Scientist: The surface this binder covers is a helical patch on a Pasteurella multocida protein containing an integrase arm-type DNA-binding domain.

The target sequence is: MPKITRPLTNTEVEKAKPQAKEYTLTDGYGLFLLILPSGIKSWRFNYARPITQKRTKISLGIYPAVSLAQARAKREEYRALLAQGIDPQEHKEQEQKAAITKIENSLLFIAERWKAKKAQEVEALTLKKNWRRMEAYLFPVIGNMPVNEIVPKIAIESLEPLYNQGKGDTLRRVIRLLNEVLNFAVNYGLIPL

The starting minibinder, 63 residues long, is: MLFWAYPLILGQFFLKKGKKEEAREEIEEVAKRIPGLSYEEAERIVRENKSAEEVVEALKKYQ

A model of the two together, with the target as the first chain:
Amino acid sequence: MPKITRPLTNTEVEKAKPQAKEYTLTDGYGLFLLILPSGIKSWRFNYARPITQKRTKISLGIYPAVSLAQARAKREEYRALLAQGIDPQEHKEQEQKAAITKIENSLLFIAERWKAKKAQEVEALTLKKNWRRMEAYLFPVIGNMPVNEIVPKIAIESLEPLYNQGKGDTLRRVIRLLNEVLNFAVNYGLIPL
Amino acid sequence: MLFWAYPLILGQFFLKKGKKEEAREEIEEVAKRIPGLSYEEAERIVRENKSAEEVVEALKKYQ
């Protein structure tokens, strides 16, 4: 007959005192509070990794910044991932990797790599003039946008104010430079065809 | 990704603004770069398709 762990109360969490050695208070379903001799109270979630079945523990944060209710909510999130066969630790790592990849796919980031390549191919003054043009008219508008989102309609609509300001020639030049940067990104495998 | 769709959509934009020479220049540039696409057909695609999405769709047959 399995033992059912009594849930913690807020009072038990608040009043838990450090001891000479670390100890734990269990809330159930893998959630427990680790209390260190220093007085630090750390929420932990114990689970079996989906593929290896090896047990591991992941930190959910420090009490009181993370309340009992907040720790329970995070437990339920991780239990839902586990029900799908997803390891919570690996999921968190993949989310962080995806965020870094999104920044590296911005127009500005890719254009800086294009600039480094072009410096080997064209006169320094020409590149400087074109880069200053992009700094003035392109990057403030769509420089932070991932290049896979810069479809032709969006590019023209975003830059249309240049035409309305009487800068139609600038608009032409900026679109040609954008096209060059996107072609570089595809040719060097930075985005798909 | 159709690299030359950006200048062609710019050509459409200029044509809608009555800027015929600027539109012609963009359309000529695109026609030079896409195999099998004449200037006349590129101009027709720009003139006869209302939206950027329709122009891009029309270009797919030249890929």
């Amino acid at each position: 007959m399995p033992k059912i762990t009594r849930p913690l109360t807020n009072t038990e969490v608040e009043k838990a005192k450090p001891q000479a050695k670390e100890y734990t208070l269990t809330d159930g379903y893998g959630l427990f509070l680790l209390i260190l001799p220093s007085g630090i109270k750390s929420w932990r979630f114990n689970y079996a990794r989906p593929i290896t079945q090896k047990r591991t523990k992941i930190s959910l944060g420090i009490y009181p910044a993370v309340s009992l209710a907040q720790a329970r909510a995070k437990r339920e999130e991780y239990r839902a991932l586990l029900a799908q066969g997803i390891d919570p630790q690996e999921h968190k790592e993949q989310e962080q990797k995806a965020a870094i990849t999104k920044i590296e796919n911005s127009l500005l980031f890719i254009a800086e790599r294009w600039k480094a390549k072009k410096a080997q191919e064209v006169e320094a003054l020409t590149l400087k003039k074109n880069w200053r043009r992009m700094e003035a008219y392109l990057f403030p508008v769509i420089g932070n946008m991932p290049v896979n989102e810069i479809v032709p309609k969006i590019a023209i609509e975003s830059l249309e104010p240049l035409y309305n300001q009487g800068k139609g020639d600038t608009l032409r030049r900026v679109i040609r430079l954008l096209n060059e940067v996107l072609n570089f990104a595809v040719n060097y495998g930075l985005i798909p065809l | 990704m159709l690299f030359w769709a950006y200048p062609l959509i710019l050509g459409q934009f200029f044509l809608k603004k009555g800027k015929k020479e600027e539109a012609r220049e963009e359309i000529e540039e695109v026609a030079k770069r896409i195999p099998g696409l004449s200037y006349e057909e590129a101009e027709r695609i720009v003139r006869e398709n209302k939206s950027a999405e329709e122009v891009v769709e029309a270009l797919k047959k030249y890929q």

Colleague: The patch mixes hydrophobic and charged side chains. Every structure and outcome we discuss is computed, and none is measured. Mutations are always in the binder, and each variant is compared with the template, the best design so far.

Scientist: Take F3L, K17M and E29P. In helix 1, Phe3 rests on target Asn183 and Val186, while Lys17 pairs with target Glu160 and lies against Tyr163. In helix 2, Glu29 grazes target Arg176. Are these likely to harm binding?

Colleague: Yes, harm is predicted, and no reliable placement emerges. Methionine cannot keep the salt bridge, and proline may disrupt helix 2, but their effects can't be separated.

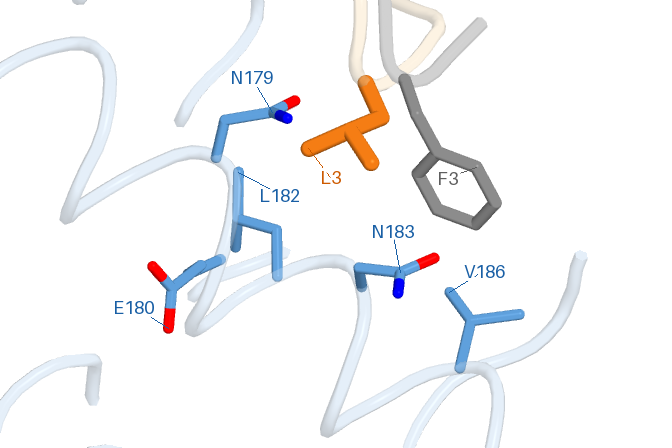
F3L overlaid on the template's pose near target Leu182, Asn183 and Val186, with the old side chain gray, the new one orange and target residues blue. Here and below, any dashes link polar atoms that lie close in one sampled model; some don't hold up in repeat predictions, and the text doesn't count them.

Scientist: Next are I9R, K17E and E26Q. Ile9, in helix 1, touches target Pro152 and Ile156. Glu26, in helix 2, forms salt bridges with target Arg172 and Arg176. Would you anticipate weaker binding?

Colleague: Yes, much weaker binding is predicted, with the docking uncertain. Plausibly Glu17 repels target Glu160, Gln26 lacks the charge to hold the arginines, and Arg9 suits its hydrophobic neighbours poorly.

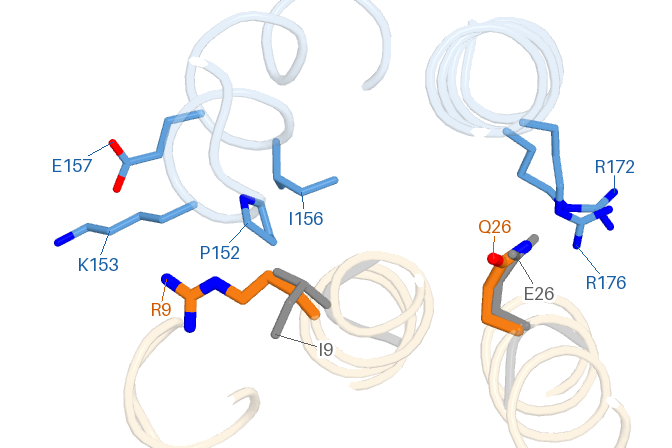
I9R and E26Q overlaid on the template's pose near target Pro152, Ile156, Arg172 and Arg176.

Scientist: Are A5S, K17G and E26L bad news? Ala5, in helix 1, just brushes target Pro152, and the other two hold those salt bridges.

Colleague: Yes, predicted binding falls, and the binder finds no convincing position. Both charges are gone, and glycine tends to loosen helices, so there are several possible causes.

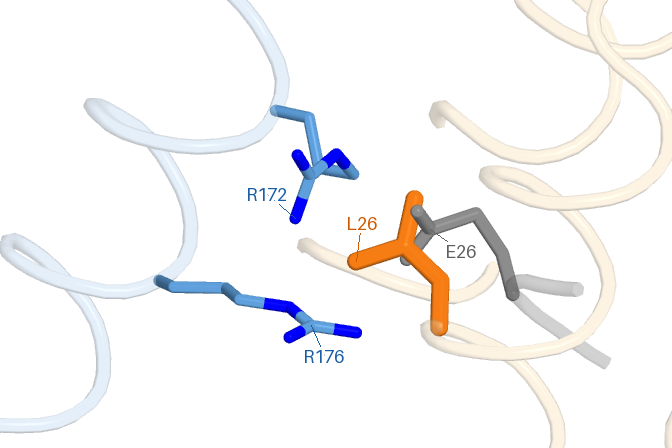
E26L beside target Arg172 and Arg176.

Scientist: Are F14A, E26K and E53D favourable? Phe14, in helix 1, lies against target Tyr163 and Arg172. Glu26 pairs with the arginines, and Glu53, in helix 4, with target Lys153.

Colleague: No, they are predicted to be unfavourable, with no dependable arrangement. Alanine gives up a broad aromatic surface, and Lys26 would bring a positive charge toward the arginines. Either could matter.

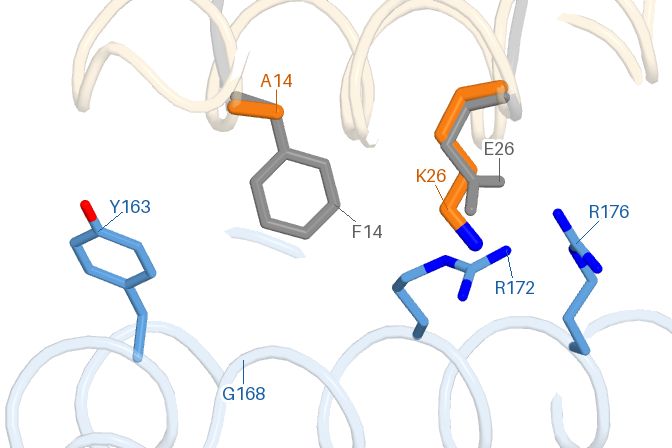
F14A and E26K overlaid on the template's pose near target Tyr163, Arg172 and Arg176.

Scientist: Would I9Y, K19E and V56T mature affinity? Ile9 touches target Pro152 and Ile156, Lys19 reaches target Tyr163 from a loop, and Val56, in helix 4, skims target Pro152.

Colleague: Yes, predicted affinity rises, and all three enter the template. Glu19 adds a hydrogen bond to target Tyr163, Tyr9 leans on Pro152, and Thr56 has no lasting contact. The new bond may help, though binder Tyr6 loses one to the backbone of target Ile150, and Leu10 and Phe14 lose some packing.

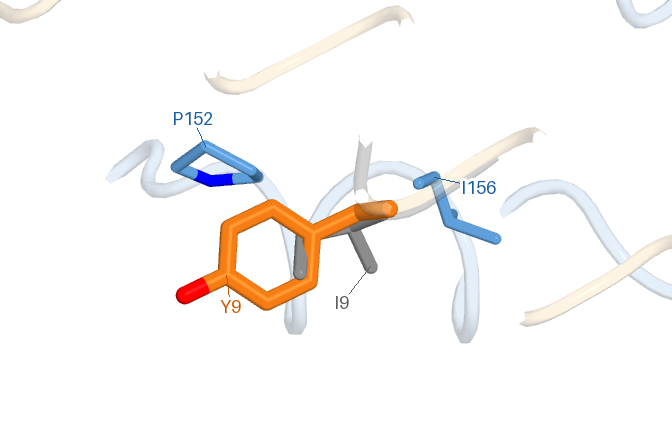
I9Y beside target Pro152 and Ile156.

Scientist: Now E19K, I34L and T56V. Glu19 has that hydrogen bond, while Thr56 and the loop residue Ile34 make no regular contact. Is harm likely?

Colleague: Yes, binding is predicted to weaken. Lys19 still touches target Tyr163 but loses the bond, and positions 34 and 56 stay out of contact. Tyr9 actually gains packing, which points toward Glu19 being useful without proving it.

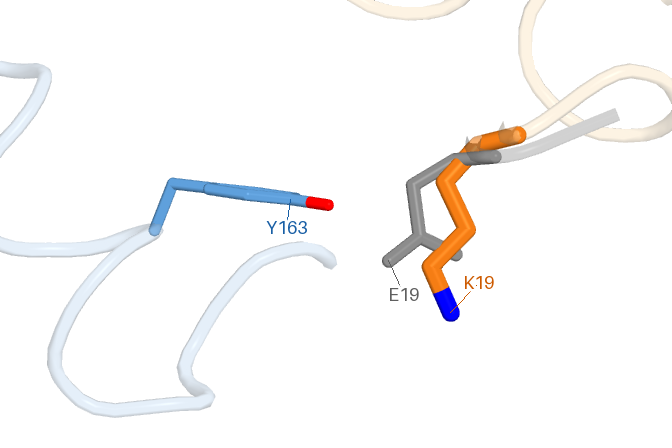
E19K beside target Tyr163.

Scientist: E22N changes a helix 2 residue with no consistent target partner. Would you expect it to bind less well?

Colleague: No, comparable binding is expected, and the template keeps Glu22. Asn22 only grazes target Arg172, so this charge seems dispensable.

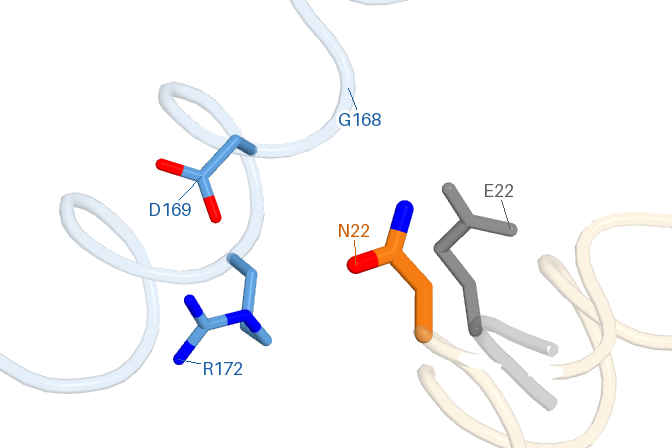
E22N near target Gly168, Asp169 and Arg172.

Scientist: Consider Y9K, F13L and K17R, all in helix 1. Tyr9 rests on target Pro152, Phe13 spans target Ile156, Glu160, Tyr163 and Leu171, and Lys17 pairs with Glu160. Bad news?

Colleague: Yes, for predicted binding, and the complex is poorly defined. Arginine preserves the charge at 17, so I suspect the loss of the aromatic rings, though its different shape could also contribute.

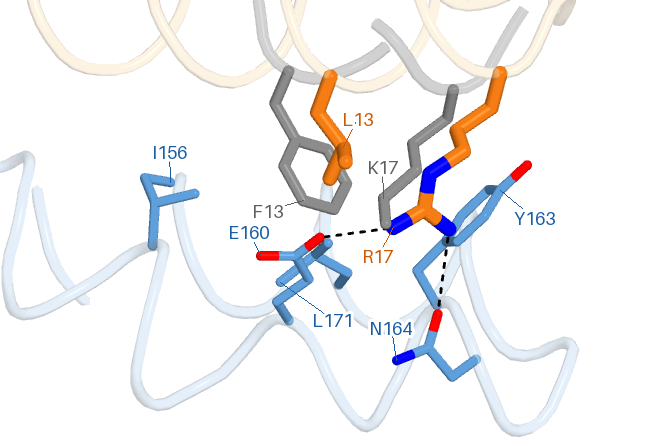
F13L and K17R near target Ile156, Glu160, Tyr163 and Leu171.

Scientist: Is P7F favourable? Pro7 sits in helix 1 without a stable target contact.

Colleague: Yes, it is predicted to be favourable, and Phe7 joins the template. Its ring lies against target Arg176, and binder Phe3 gains contact with target Asn179, Leu182 and Val186. Aromatic rings pack well on arginine, and removing proline may also steady the helix.

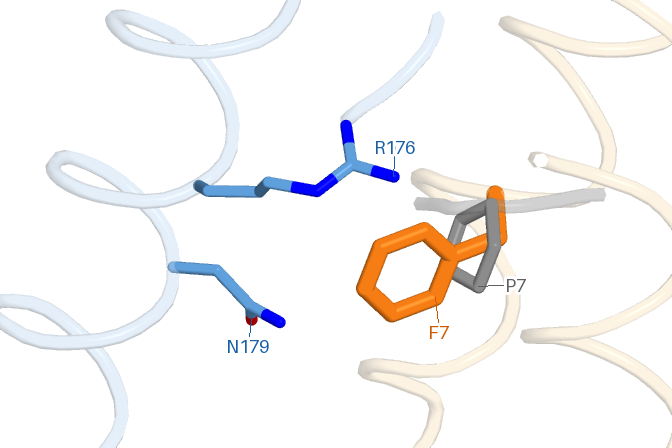
P7F beside target Arg176 and Asn179.

Scientist: Would Y6F, F7V and E25D mature affinity? Tyr6, in helix 1, touches target Pro152, Ile175, Leu178 and Leu182. Phe7 meets target Arg176, and Glu25, in helix 2, pairs with target Arg172.

Colleague: No, predicted affinity erodes. Phe6 packs widely and Val7 still reaches target Arg176, but Asp25 loses the salt bridge. Its shorter reach, or valine's smaller surface, may be responsible.

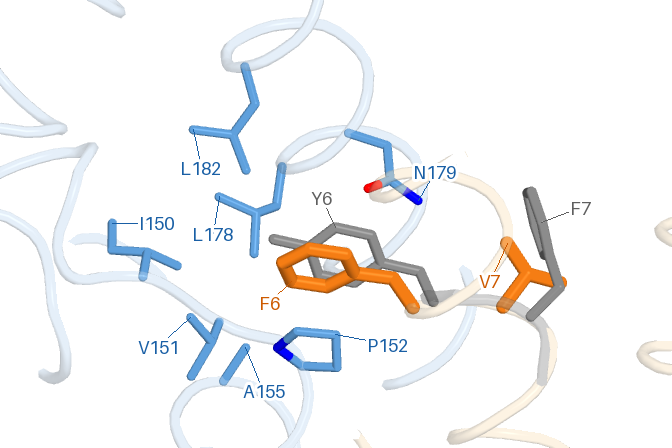
Y6F and F7V near target Pro152, Ala155, Leu178, Asn179 and Leu182.

Scientist: Is F3T likely to be harmful? Phe3 now covers target Asn179, Leu182, Asn183 and Val186.

Colleague: No, it is predicted to be neutral, and Phe3 stays. Thr3 does little more than brush target Asn179, so the ring's extensive packing apparently contributes little.

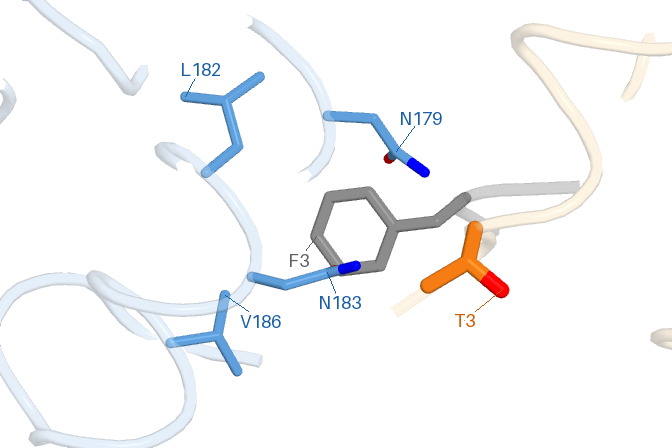
F3T near target Asn179, Leu182, Asn183 and Val186.

Scientist: Take M1N, Y6I and R33N. Met1, at the loose amino terminus, grazes target Leu193. Tyr6 sits among target Pro152, Ile175, Leu178 and Leu182, and Arg33, in helix 2, has no steady partner. Would you anticipate weaker binding?

Colleague: No, much stronger binding is predicted, and all three are carried forward. Ile6 touches target Pro152 and Ala155, while neither asparagine holds a contact. Binder Phe7 gains target Ile175 and Asn179, and Tyr9 gains Ile156. Perhaps a smaller residue at 6 lets the helix settle better, but no variant isolates it.

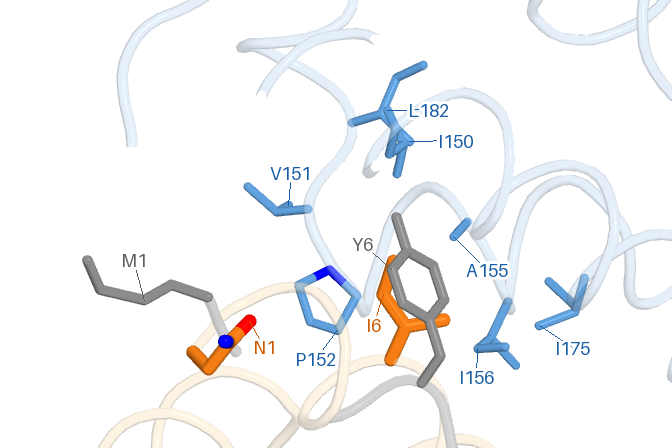
Y6I and M1N, shown with target Pro152, Ala155, Ile175 and Leu182.

Scientist: What about Y9E, F13N and E19P? Tyr9 now lies on target Pro152, Lys153 and Ile156 and hydrogen-bonds to Glu157. Phe13 covers target Ile156, Glu160 and Tyr163, and Glu19 bonds to Tyr163. Is that bad news?

Colleague: Yes, predicted binding drops sharply, leaving no trustworthy placement. Smaller polar groups probably cover target Ile156 poorly, Glu9 may repel target Glu157, and proline cannot make Glu19's side-chain bond.

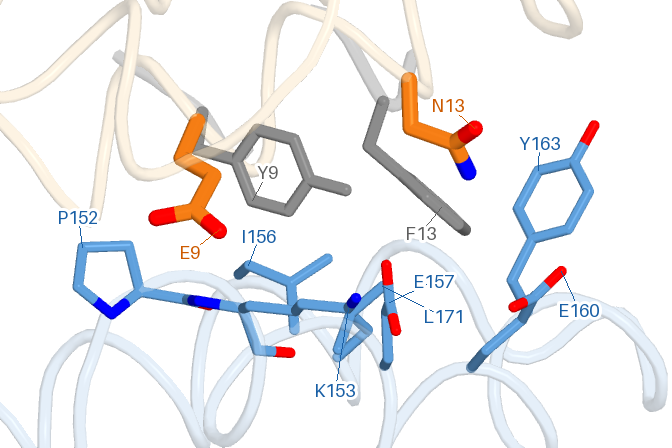
Y9E and F13N overlaid on the template's pose near target Ile156, Glu157, Glu160 and Tyr163.

Scientist: Are L10M, E22D and A52R favourable? Leu10, in helix 1, nestles against target Ile156, Leu171 and Ile175. Glu22 skims target Arg172, and Ala52, in helix 4, touches target Lys153.

Colleague: No, they are predicted to be strongly unfavourable, and the binding mode is unresolved. Position 22 tolerated asparagine, so likelier causes are a bulky, positive Arg52 beside target Lys153 or methionine fitting less snugly than leucine.

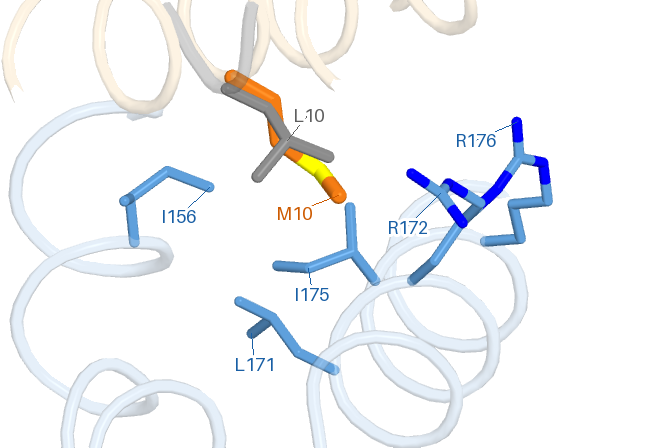
L10M near target Ile156, Leu171 and Ile175.

Scientist: Would F3A, L10Q and E26D mature affinity? Phe3 touches target Leu182, Asn183 and Val186, Leu10 fills that hydrophobic site, and Glu26 bridges target Arg172 and Arg176.

Colleague: No, predicted affinity erodes greatly. Ala3 touches target Asn179, Gln10 loses Leu171 while meeting Arg172, and Asp26 keeps only the Arg172 bridge. Binder Tyr9 also loses its hydrogen bond. Since position 3 tolerated threonine, I suspect the polar amide among hydrophobic neighbours or the shortened acid.

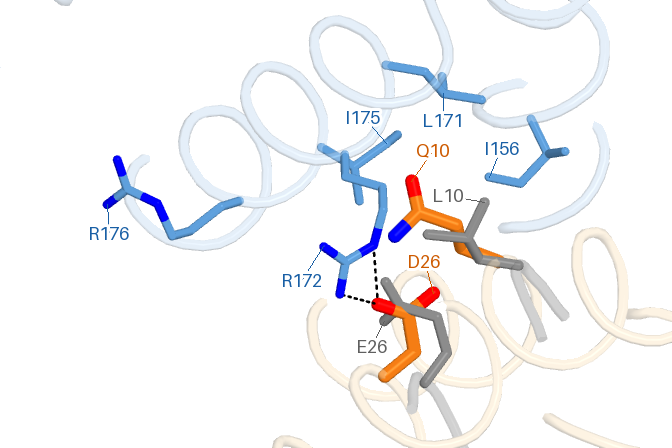
L10Q and E26D near target Ile156, Leu171, Arg172, Ile175 and Arg176.

Scientist: Is E26K alone likely to be harmful, given Glu26's pairing with target Arg172 and Arg176?

Colleague: Yes, severe harm is predicted, with no credible docking. Here the effect belongs to one mutation. It probably turns attraction into repulsion, which fits the decline of every variant that replaces Glu26.

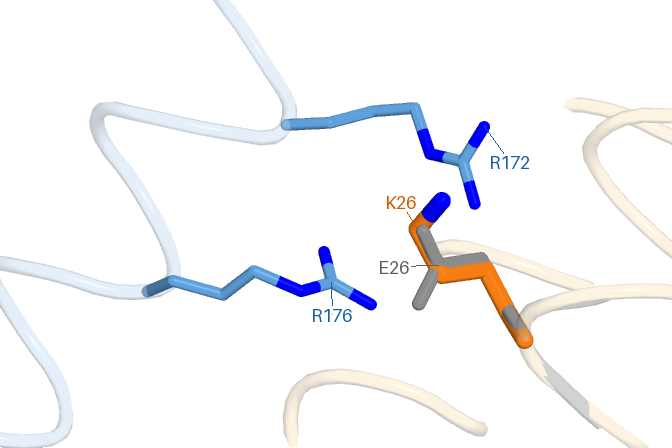
E26K overlaid on the template's pose beside target Arg172 and Arg176.

Scientist: Consider Y9R, E22Y and A52M. Tyr9 packs around target Pro152 and bonds to Glu157, Glu22 grazes target Arg172, and Ala52 touches target Lys153. Would you expect weaker binding?

Colleague: Yes, far weaker binding is expected. Arg9 keeps target Pro152 and Ile156 but loses Lys153 and the Glu157 bond, and Met52 shifts to Pro152. Tyr22 gains packing and hydrogen bonds around target Asp169, evidently without compensating. The contacts don't fully explain so large a drop.

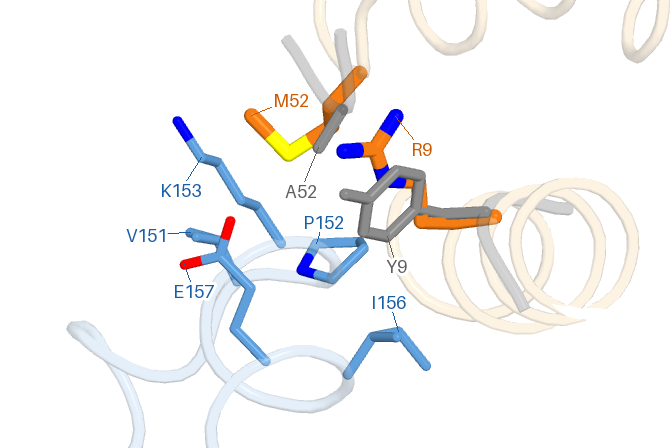
Y9R and A52M near target Pro152, Lys153, Ile156 and Glu157.

Scientist: Which design is best overall?

Colleague: The one carrying M1N, Y6I, P7F, I9Y, K19E, R33N and V56T. It is predicted to bind far better than the start, with a confidently modelled interface.

Its sequence is: NLFWAIFLYLGQFFLKKGEKEEAREEIEEVAKNIPGLSYEEAERIVRENKSAEEVTEALKKYQ

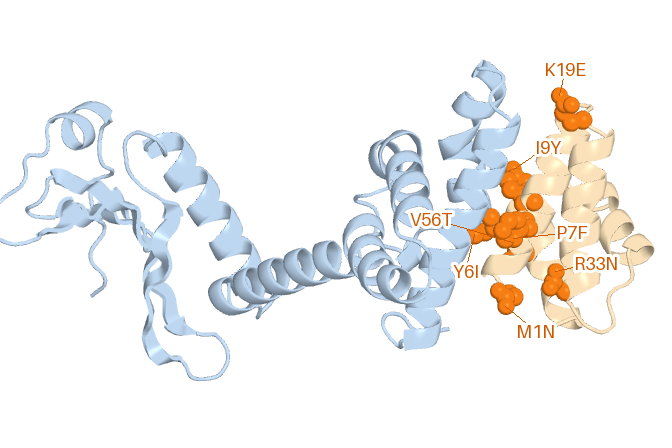
The whole final complex, with the target pale blue, the binder pale orange and side chains that differ from the start as orange spheres.

Scientist: So what does this target want from a binder?

Colleague: The predictions favor a hydrophobic face on helix 1. Binder Ile6 meets target Pro152 and Ala155, Phe7 covers Ile175 and Arg176, and Leu10 fits among Ile156, Leu171 and Ile175. Aromatic binder residues at 9, 13 and 14 extend that face from target Pro152 to Tyr163.

Around it, they favor matched polar partners: binder Glu26 for target Arg172 and Arg176, Glu25 for Arg172, Lys17 for Glu160, and Glu19 for a hydrogen bond to Tyr163. Position 3 tolerates threonine, and 22 tolerates asparagine.

The clearest things to avoid are lysine at 26 and proline at 7. On the weaker evidence of combined mutations, the predictions also disfavor shortened acids at 25 and 26, charges at 9, polar residues at 10 and 13, and bulky side chains at 52.